Q: The target is a DUF3768 domain-containing protein from Alphaproteobacteria.

Target sequence: METQGRADPQARIRQLNDQFRKLGIGNGSTMITPGIMEKGHVFMMAALLAVRTFNDFTNGNDPYGEHDFGAFTMGGERLFFKLDYYDHSLQAHSPNAADAAVTHRVLTIMLASEY

Starting nanobody, numbered sequentially along the chain: QVQLVESGGGPVEAGGSLRLSCAASGRDIEDYLMAWFRQAPGKEREFLSVLSWSGGYSSIADSVKGRFTMSRDPAKITVYLQMNGLKPEDTAVYYCAARFPGGSFYIYDPSYYGDWGQGTQVTVSS

This is the structural model for those sequences.
């Protein structure tokens, strides 16, 4: 049963994920893996921009609408980005990923082969 | 969409071993996490193991740890479940499943897997 006044946690999670990924807004960290760094500074900057502008989400690749994972090809390489939701200790899951006050977002940008 | 076809099930005596295979195909198949689940009669699907194609991300359920091992062969686009020390309680339909890496904290929940094989029956006799 749906209620008109109930917040949609997935929509809120998506909003927070997009704010951090696209704008750098919110409590979080961006991690670049060694595979990305080894390609050089120009490739790394291009990867950061590509992740920032990524919008190829579909029901098939983003079935819960969180925008927490994307995959794309750039410069002959397959790249992933992924958001994970931690509590402030970074030792455990966030207790509520839809609540920015209790969540530290980690955006990881990597080669697919590193995952 | 990906296609998943399990094989290798069948009858086996208690204490025996089986190796299940899941042949995978489809667009961008190596982007996916691959997993094994099982479903015993009258029970819900149970997570067994998950593995990325690089091998860098993996988990196995405590209930089968030490007895079951998941592996992959990227050249054949196939994942395996090696099952040793089989017990009558392991009798179930075994499913291969696939999902994208997003939502890492829900890797144990079958509702977060979008692609499933048809299953292969394992029957362990006493």
């Amino acid at each position: 049963m749906e209620t008109q006044g109930r917040a949609d946690p997935q929509a809120r999670i998506r909003q927070l994920n997009d704010q951090f990924r696209k704008l750098g807004i919110g409590n979080g960290s961006t991690m670049i893996t060694p595979g990305i760094m080894e390609k050089g500074h120009v490739f790394m900057m291009a990867a950061l921009l590509a992740v920032r502008t990524f919008n190829d989400f579909t029901n098939g690749n983003d079935p819960y609408g969180e925008h927490d994972f994307g995959a794309f090809t750039m410069g002959g390489e397959r790249l992933f980005f992924k958001l994970d939701y931690y509590d402030h200790s970074l030792q455990a899951h966030s207790p509520n990923a839809a609540d920015a006050a209790v969540t530290h977002r980690v955006l990881t940008i990597m080669l697919a082969s590193e995952y | 969409q990906v296609q998943l076809v399990e094989s290798g099930g069948g009858p086996v005596e208690a204490g025996g071993s089986l190796r299940l295979s899941c042949a995978a195909s489809g667009r961008d198949i190596e982007d996916y996490l691959m997993a094994w689940f099982r479903q015993a009669p009258g029970k819900e699907r149970e997570f067994l193991s998950v593995l990325s194609w690089s091998g860098g991300y993996s988990s196995i359920a405590d209930s089968v740890k030490g007895r079951f091992t998941m592996s992959r062969d990227p050249a054949k686009i196939t994942v395996y479940l090696q099952m040793n020390g089989l017990k009558p309680e392991d009798t179930a339909v075994y499913y291969c499943a696939a999902r994208f890496p997003g939502g890492s904290f829900y890797i144990y929940d079958p509702s977060y897997y979008g692609d499933w094989g048809q299953g292969t029956q394992v029957t362990v006799s006493s």

A: Structures and binding effects alike are computed, not measured, and reflect a prediction model's view of the interface.

Q: The first mutant pairs Y57I in the binder's CDR2 with S104E in CDR3. Y57 packs on target Y115 and shares a backbone hydrogen bond with it, while S104 hydrogen-bonds to target K82 and D84. What happens?

A: The modelled interaction gets weaker, so neither mutation is kept. I57 still packs on Y115, but the backbone bond passes to binder G56. E104 forms a salt bridge with K82 while bringing its negative charge close to D84. That repulsion may hurt, though the two mutations cannot be separated here.

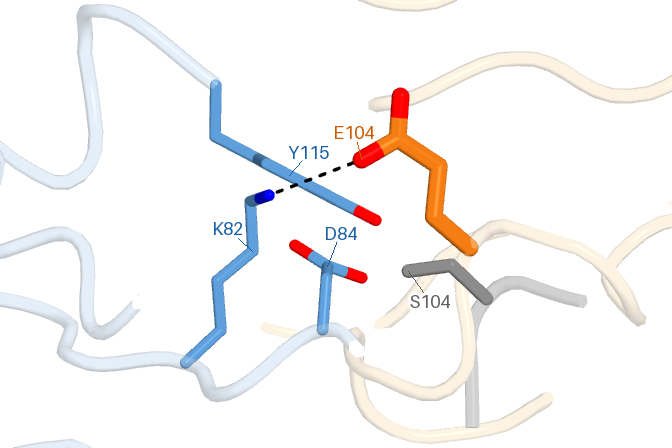
S104E beside target K82, D84 and Y115, with the old side chain gray, the new one orange and target residues blue. Each close-up shows one of several predicted models, with close polar atoms joined by dashes; the description keeps to bonds found in a majority of the models.

Q: What about S104P alone, replacing the serine that bonds to target K82 and D84?

A: This mutant is far less likely to bind, by the model, and the starting design remains the best. No reliable pose emerges. Proline has no hydroxyl to offer and restricts the backbone, either of which could unsettle CDR3.

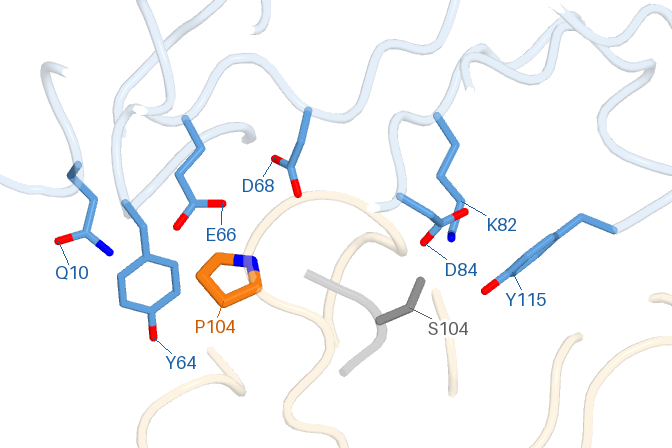
S104P overlaid on the earlier design's pose, near target D68, K82 and D84.

Q: Binder F100, in CDR3, rests against target G60, N61 and F69. How does F100M fare?

A: The modelled interaction gets stronger, making this the best design so far. M100 keeps the packing on N61 and F69 and gives up G60. A flexible hydrophobic chain may fit where this loop meets the strand more easily than a rigid ring does.

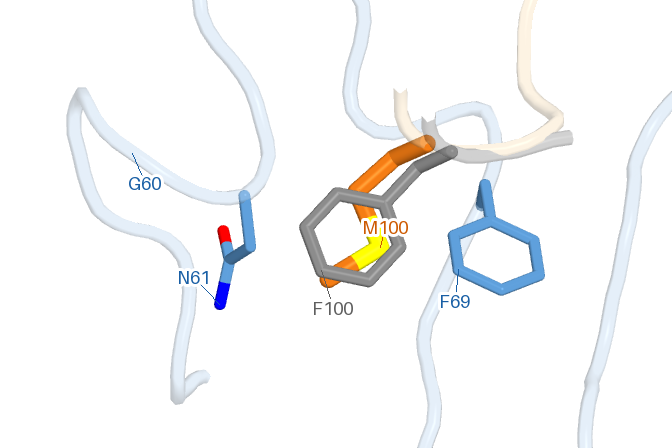
F100M with target G60, N61 and F69.

Q: With M100 in place, take G103L and Y112H, both in CDR3. The backbone of G103 hydrogen-bonds to target D68, and Y112 packs on target Y64.

A: Predicted binding becomes much weaker, and both are dropped. The model cannot place the binder with confidence. Leucine may crowd a spot where glycine lets the backbone approach D68, but this pair does not isolate the cause.

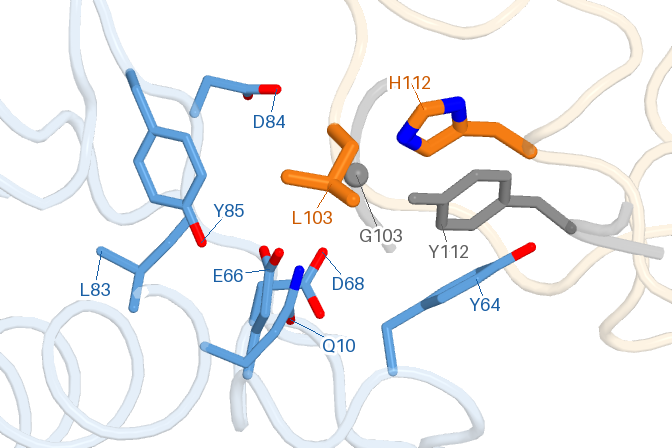
G103L and Y112H among target residues including Y64, E66 and D68.

Q: And Y57I by itself, at the tyrosine that packs on and backbone-bonds to target Y115?

A: By the model, it is less likely to bind than the best design so far. I57 retains the packing but loses the hydrogen bond. Isoleucine branches close to the backbone, which might disturb the alignment with Y115, the target's terminal residue.

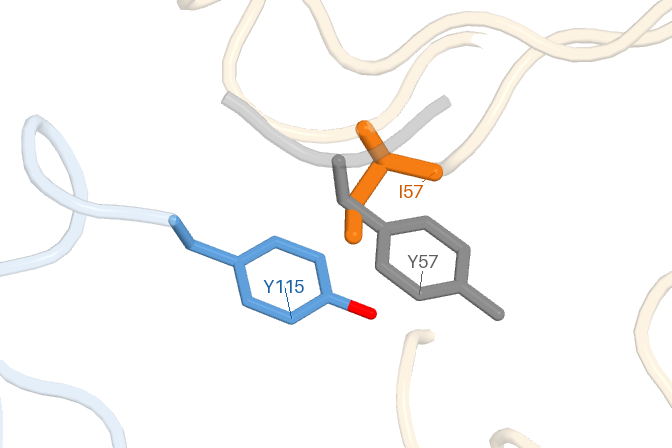
Y57I next to target Y115.

Q: In CDR1, binder D31 makes a salt bridge with target R78 and packs on target F80, while binder Y32 only grazes target G60. What do D31S and Y32L do together?

A: They weaken the modelled interaction greatly and are discarded. No dependable pose is found. Losing the charge that pairs with R78 is a plausible cause, although Y32 could also help shape CDR1.

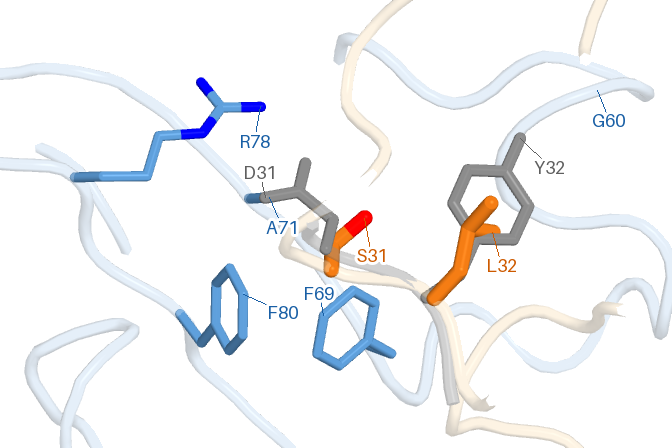
D31S and Y32L with target G60, R78 and F80 among their neighbours.

Q: Binder Y112 lies against target Y64. What does the larger ring of Y112W do?

A: The modelled interaction gets weaker, so tyrosine stays. W112 still packs on Y64 and makes a backbone hydrogen bond to it. These contacts do not explain the decline.

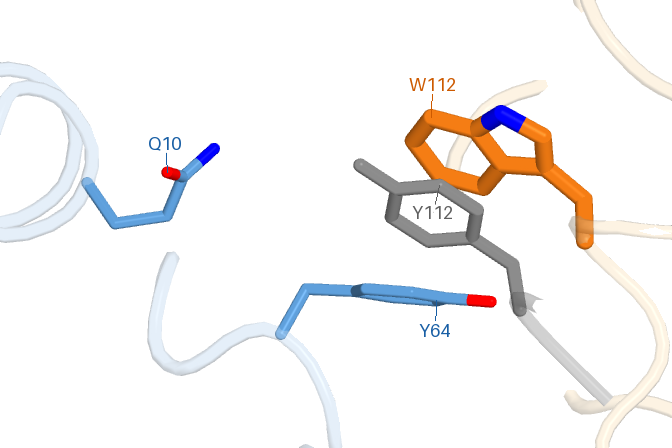
Y112W with target Q10 and Y64.

Q: How about D31Y, putting an aromatic ring where the aspartate meets target R78 and F80?

A: The model rates it far less likely to bind and gives it no trustworthy pose. A ring could in principle stack on F80 or R78, but it cannot form the salt bridge, which seems to matter more. D31 stays.

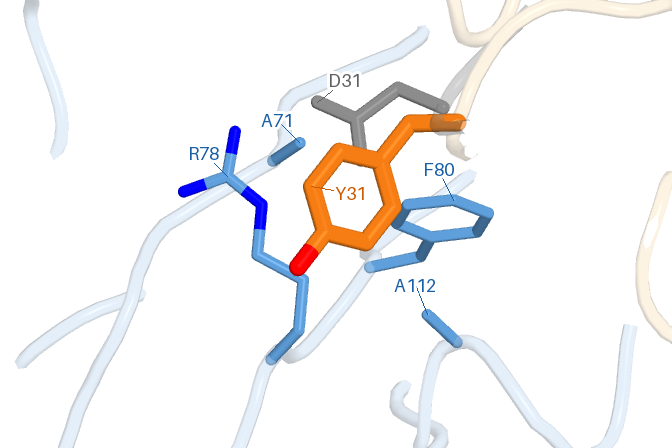
D31Y overlaid on the earlier design's pose, near target A71, R78, F80 and A112.

Q: And D31P, at that same contact with target R78 and F80?

A: The modelled interaction is much weaker here too, with no settled pose, and the mutation is dropped. Proline removes the charge and may also bend CDR1 away from its fit.

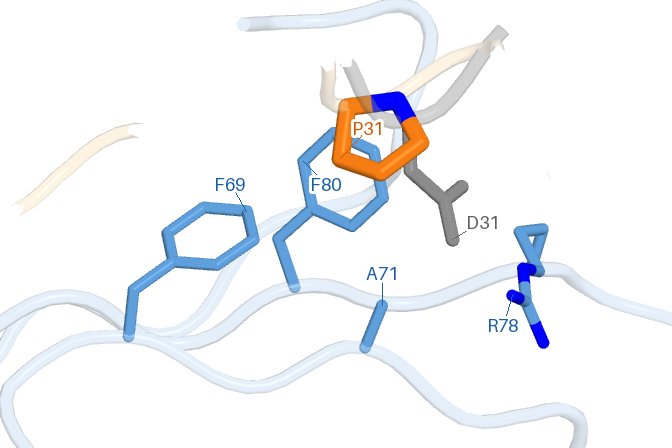
D31P with target F69, A71, R78 and F80.

Q: D31N swaps the acid facing target R78 and F80 for an amide. What is the result?

A: Binding becomes far less likely, by the model, and the pose is again uncertain. Asparagine is nearly the same size and shape as aspartate and can still hydrogen-bond. That makes this the clearest hint that the negative charge itself is needed, so D31 is retained.

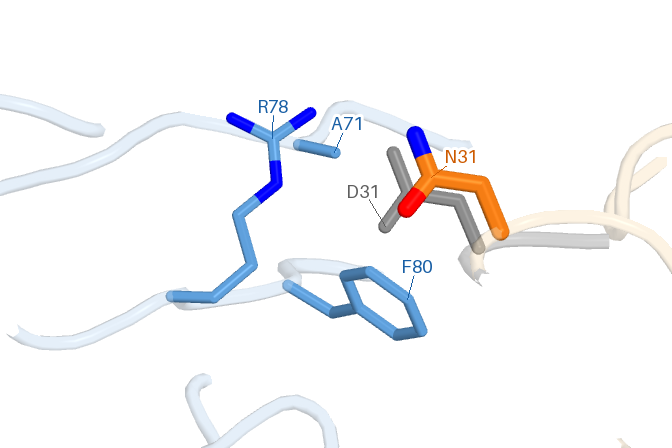
D31N with target A71, R78 and F80.

Q: Binder L33, also in CDR1, packs on target Y115. What happens with L33F?

A: The modelled interaction weakens, and leucine stays. F33 still touches Y115, but binder S52 no longer packs against that residue. The larger ring probably disturbs a snug arrangement of side chains around the target's tyrosine.

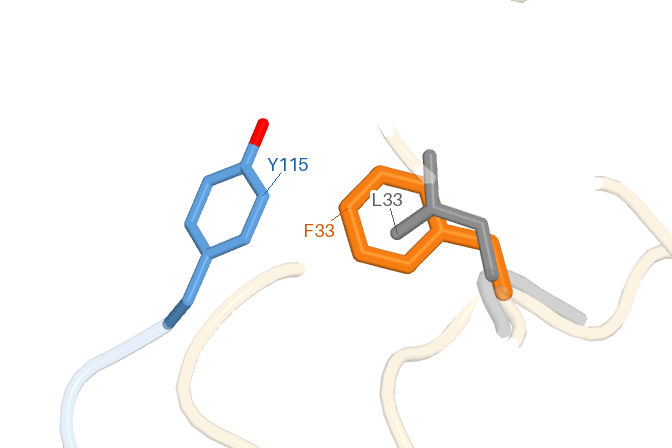
L33F beside target Y115.

Q: In CDR3, binder F105 packs on target Y85 and H93. How does F105R compare?

A: It is more likely to bind, by the model, and joins M100 in the best design so far. R105 keeps the contact with Y85 and loses H93. The packing alone does not explain the gain, though a positive charge may suit a region near acidic residues such as target E66.

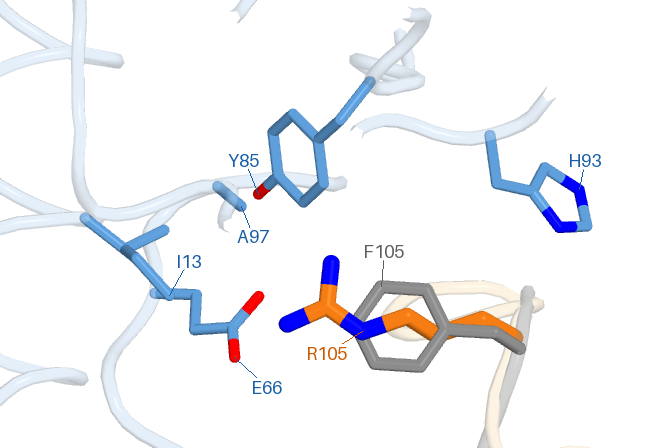
F105R with target I13, E66, Y85, H93 and A97.

Q: Now combine D31Y with R105K. Binder D31 contacts target R78 and F80, and binder R105 rests on target Y85.

A: The modelled interaction gets much weaker, and neither is kept. Y31 packs on target R78, F80 and A112 without a salt bridge, and K105 finds no lasting contact. Binder S54 loses its packing on target S113, binder Y57 its backbone bond to target Y115, and binder S104 its bond to target D84. Since D31Y was already very damaging alone, this says little about lysine.

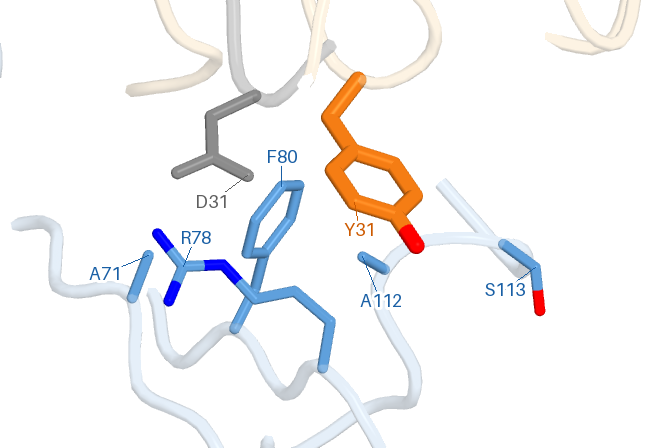
D31Y with target A71, R78, F80, A112 and S113.

Q: What about Y112H with Y113V in CDR3? Binder Y112 packs on target Y64 and bonds to it through the backbone, while binder Y113 just brushes it.

A: Together they strengthen the modelled interaction, and both enter the best design so far. H112 preserves both contacts with Y64, while V113 has no consistent contact with the target. Binder R99 now packs on Y64 and hydrogen-bonds to it, and binder S104 bonds to target K82, though binder R105 leaves target Y85. The smaller side chains may make room for R99, but neither can be credited alone. The result also suggests that G103L was the main problem in the earlier pair containing Y112H.

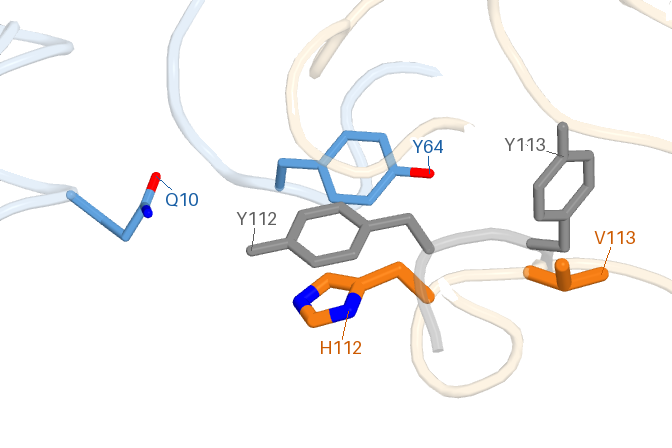
Y112H and Y113V with target Q10 and Y64.

Q: Binder W53, in CDR2, makes no persistent contact with the target. What does W53Q do?

A: The mutant is less likely to bind, by the model, so W53 stays. Q53 has no regular target contact either, leaving the result unexplained by contacts. The tryptophan may support the shape of the binder's own loops.

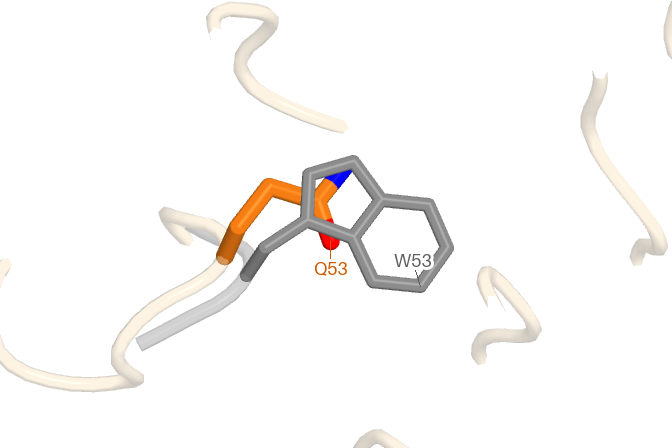
W53Q, with no target residue close enough to be drawn.

Q: Its neighbour S52 packs on target Y115 and hydrogen-bonds to that residue's backbone. How does S52R fare?

A: The modelled interaction becomes far weaker, and serine is kept. R52 packs on target F80 and Y115 and bonds to the backbone of target A112 instead. Meanwhile binder S54 loses its packing on target S113, and binder Y57 loses both its contacts with Y115. The long arginine seems to pry CDR2 off the end of the target chain.

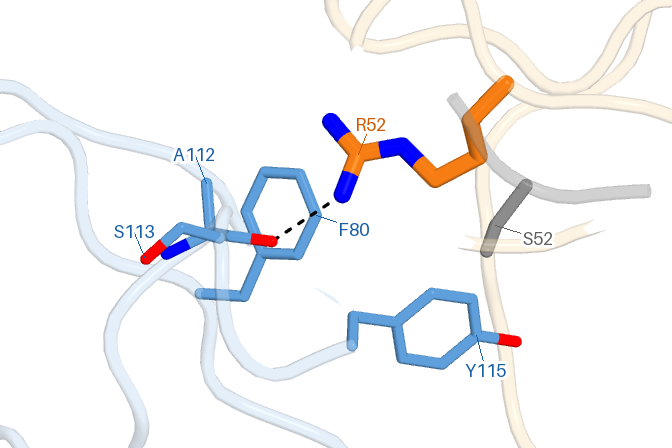
S52R with target F80, A112, S113 and Y115.

Q: Suppose S52R, at that Y115 contact, comes with Y106H in CDR3. Binder Y106 hydrogen-bonds to target Q10 and packs on target Y64.

A: By the model, this pair is much less likely to bind, and it is set aside. The pose shifts, with R52 making the same contacts as it does alone and H106 only skimming target E66. Binder P101, S104 and S111 gain contacts with target F80, D84 and Y64, respectively. However, binder S54 loses its packing on target S113, and binder Y57 and R99 lose their hydrogen bonds to target Y115 and Y64. S52R could account for the decline by itself, so the cost of Y106H is unclear.

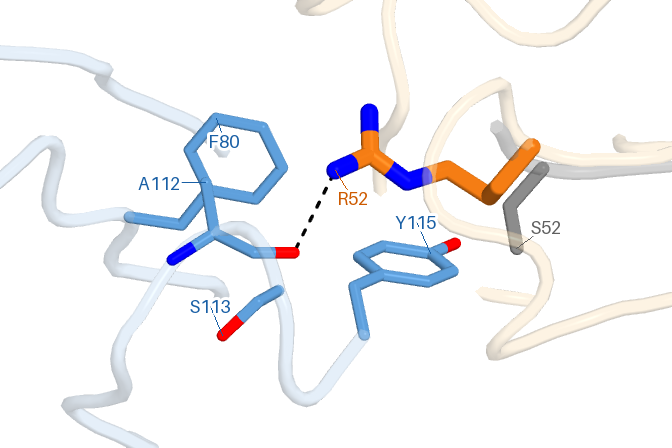
S52R in the double mutant, with target F80, A112, S113 and Y115.

Q: Binder G102, in CDR3, lightly touches target Y64, D68 and F69. What happens with G102M?

A: The modelled interaction gets much weaker, so glycine stays. M102 packs on target P63 and Y64, binder R105 returns to target Y85, and binder Y106 picks up target E66. But the salt bridge from binder D28 to target R78 goes, along with binder S54's packing on target S113 and binder R99's bond to Y64. Added bulk here probably nudges the binder enough to break distant contacts.

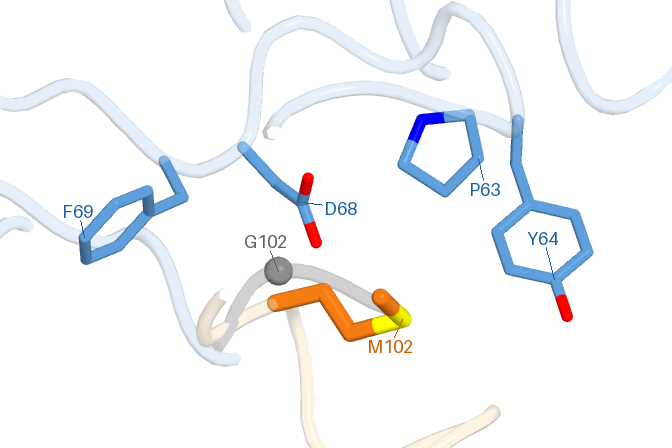
G102M with target P63, Y64, D68 and F69.

Q: Which design is best overall?

A: The one carrying F100M, F105R, Y112H and Y113V, all in CDR3. It is far more likely to bind than the starting design, by the model, and its predicted interface is confident.

Final sequence: QVQLVESGGGPVEAGGSLRLSCAASGRDIEDYLMAWFRQAPGKEREFLSVLSWSGGYSSIADSVKGRFTMSRDPAKITVYLQMNGLKPEDTAVYYCAARMPGGSRYIYDPSHVGDWGQGTQVTVSS

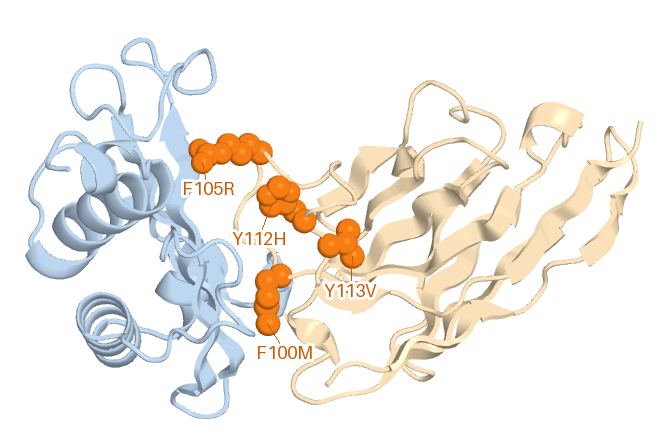
The whole final complex, with the target pale blue, the binder pale orange and side chains that differ from the start as orange spheres.

Q: What does this target want from a binder?

A: The predictions favor negative charge facing target R78, supplied by binder D28 and D31. Every mutant that replaces D31 is much weaker in the model, even with asparagine.

Around target Y115, they favor the close fit of binder L33, S52, S54 and Y57: a moderate hydrophobic side chain, two small polar ones and an aromatic ring, with hydrogen bonds to the target's backbone. Extra bulk at 33 or 52 is disfavored, as is isoleucine at 57. Binder W53 is worth keeping despite its lack of steady contact.

In CDR3, they favor flexible, hydrophobic M100 against target N61, P63 and F69, with P101 on target F69 and Y115. Binder S104 offers a small hydrogen-bonding group to target K82, and positively charged R105 forms a salt bridge with target E66 in the final design. Binder R99, Y106 and H112 gather around target Y64, with Y106 also bonding to target Q10, and the smaller H112 and V113 are favored as a pair. The predictions argue against tryptophan at 112, proline at 104 and bulk in place of G102, and probably also against bulk at G103 or an acid at 104, close to target D84.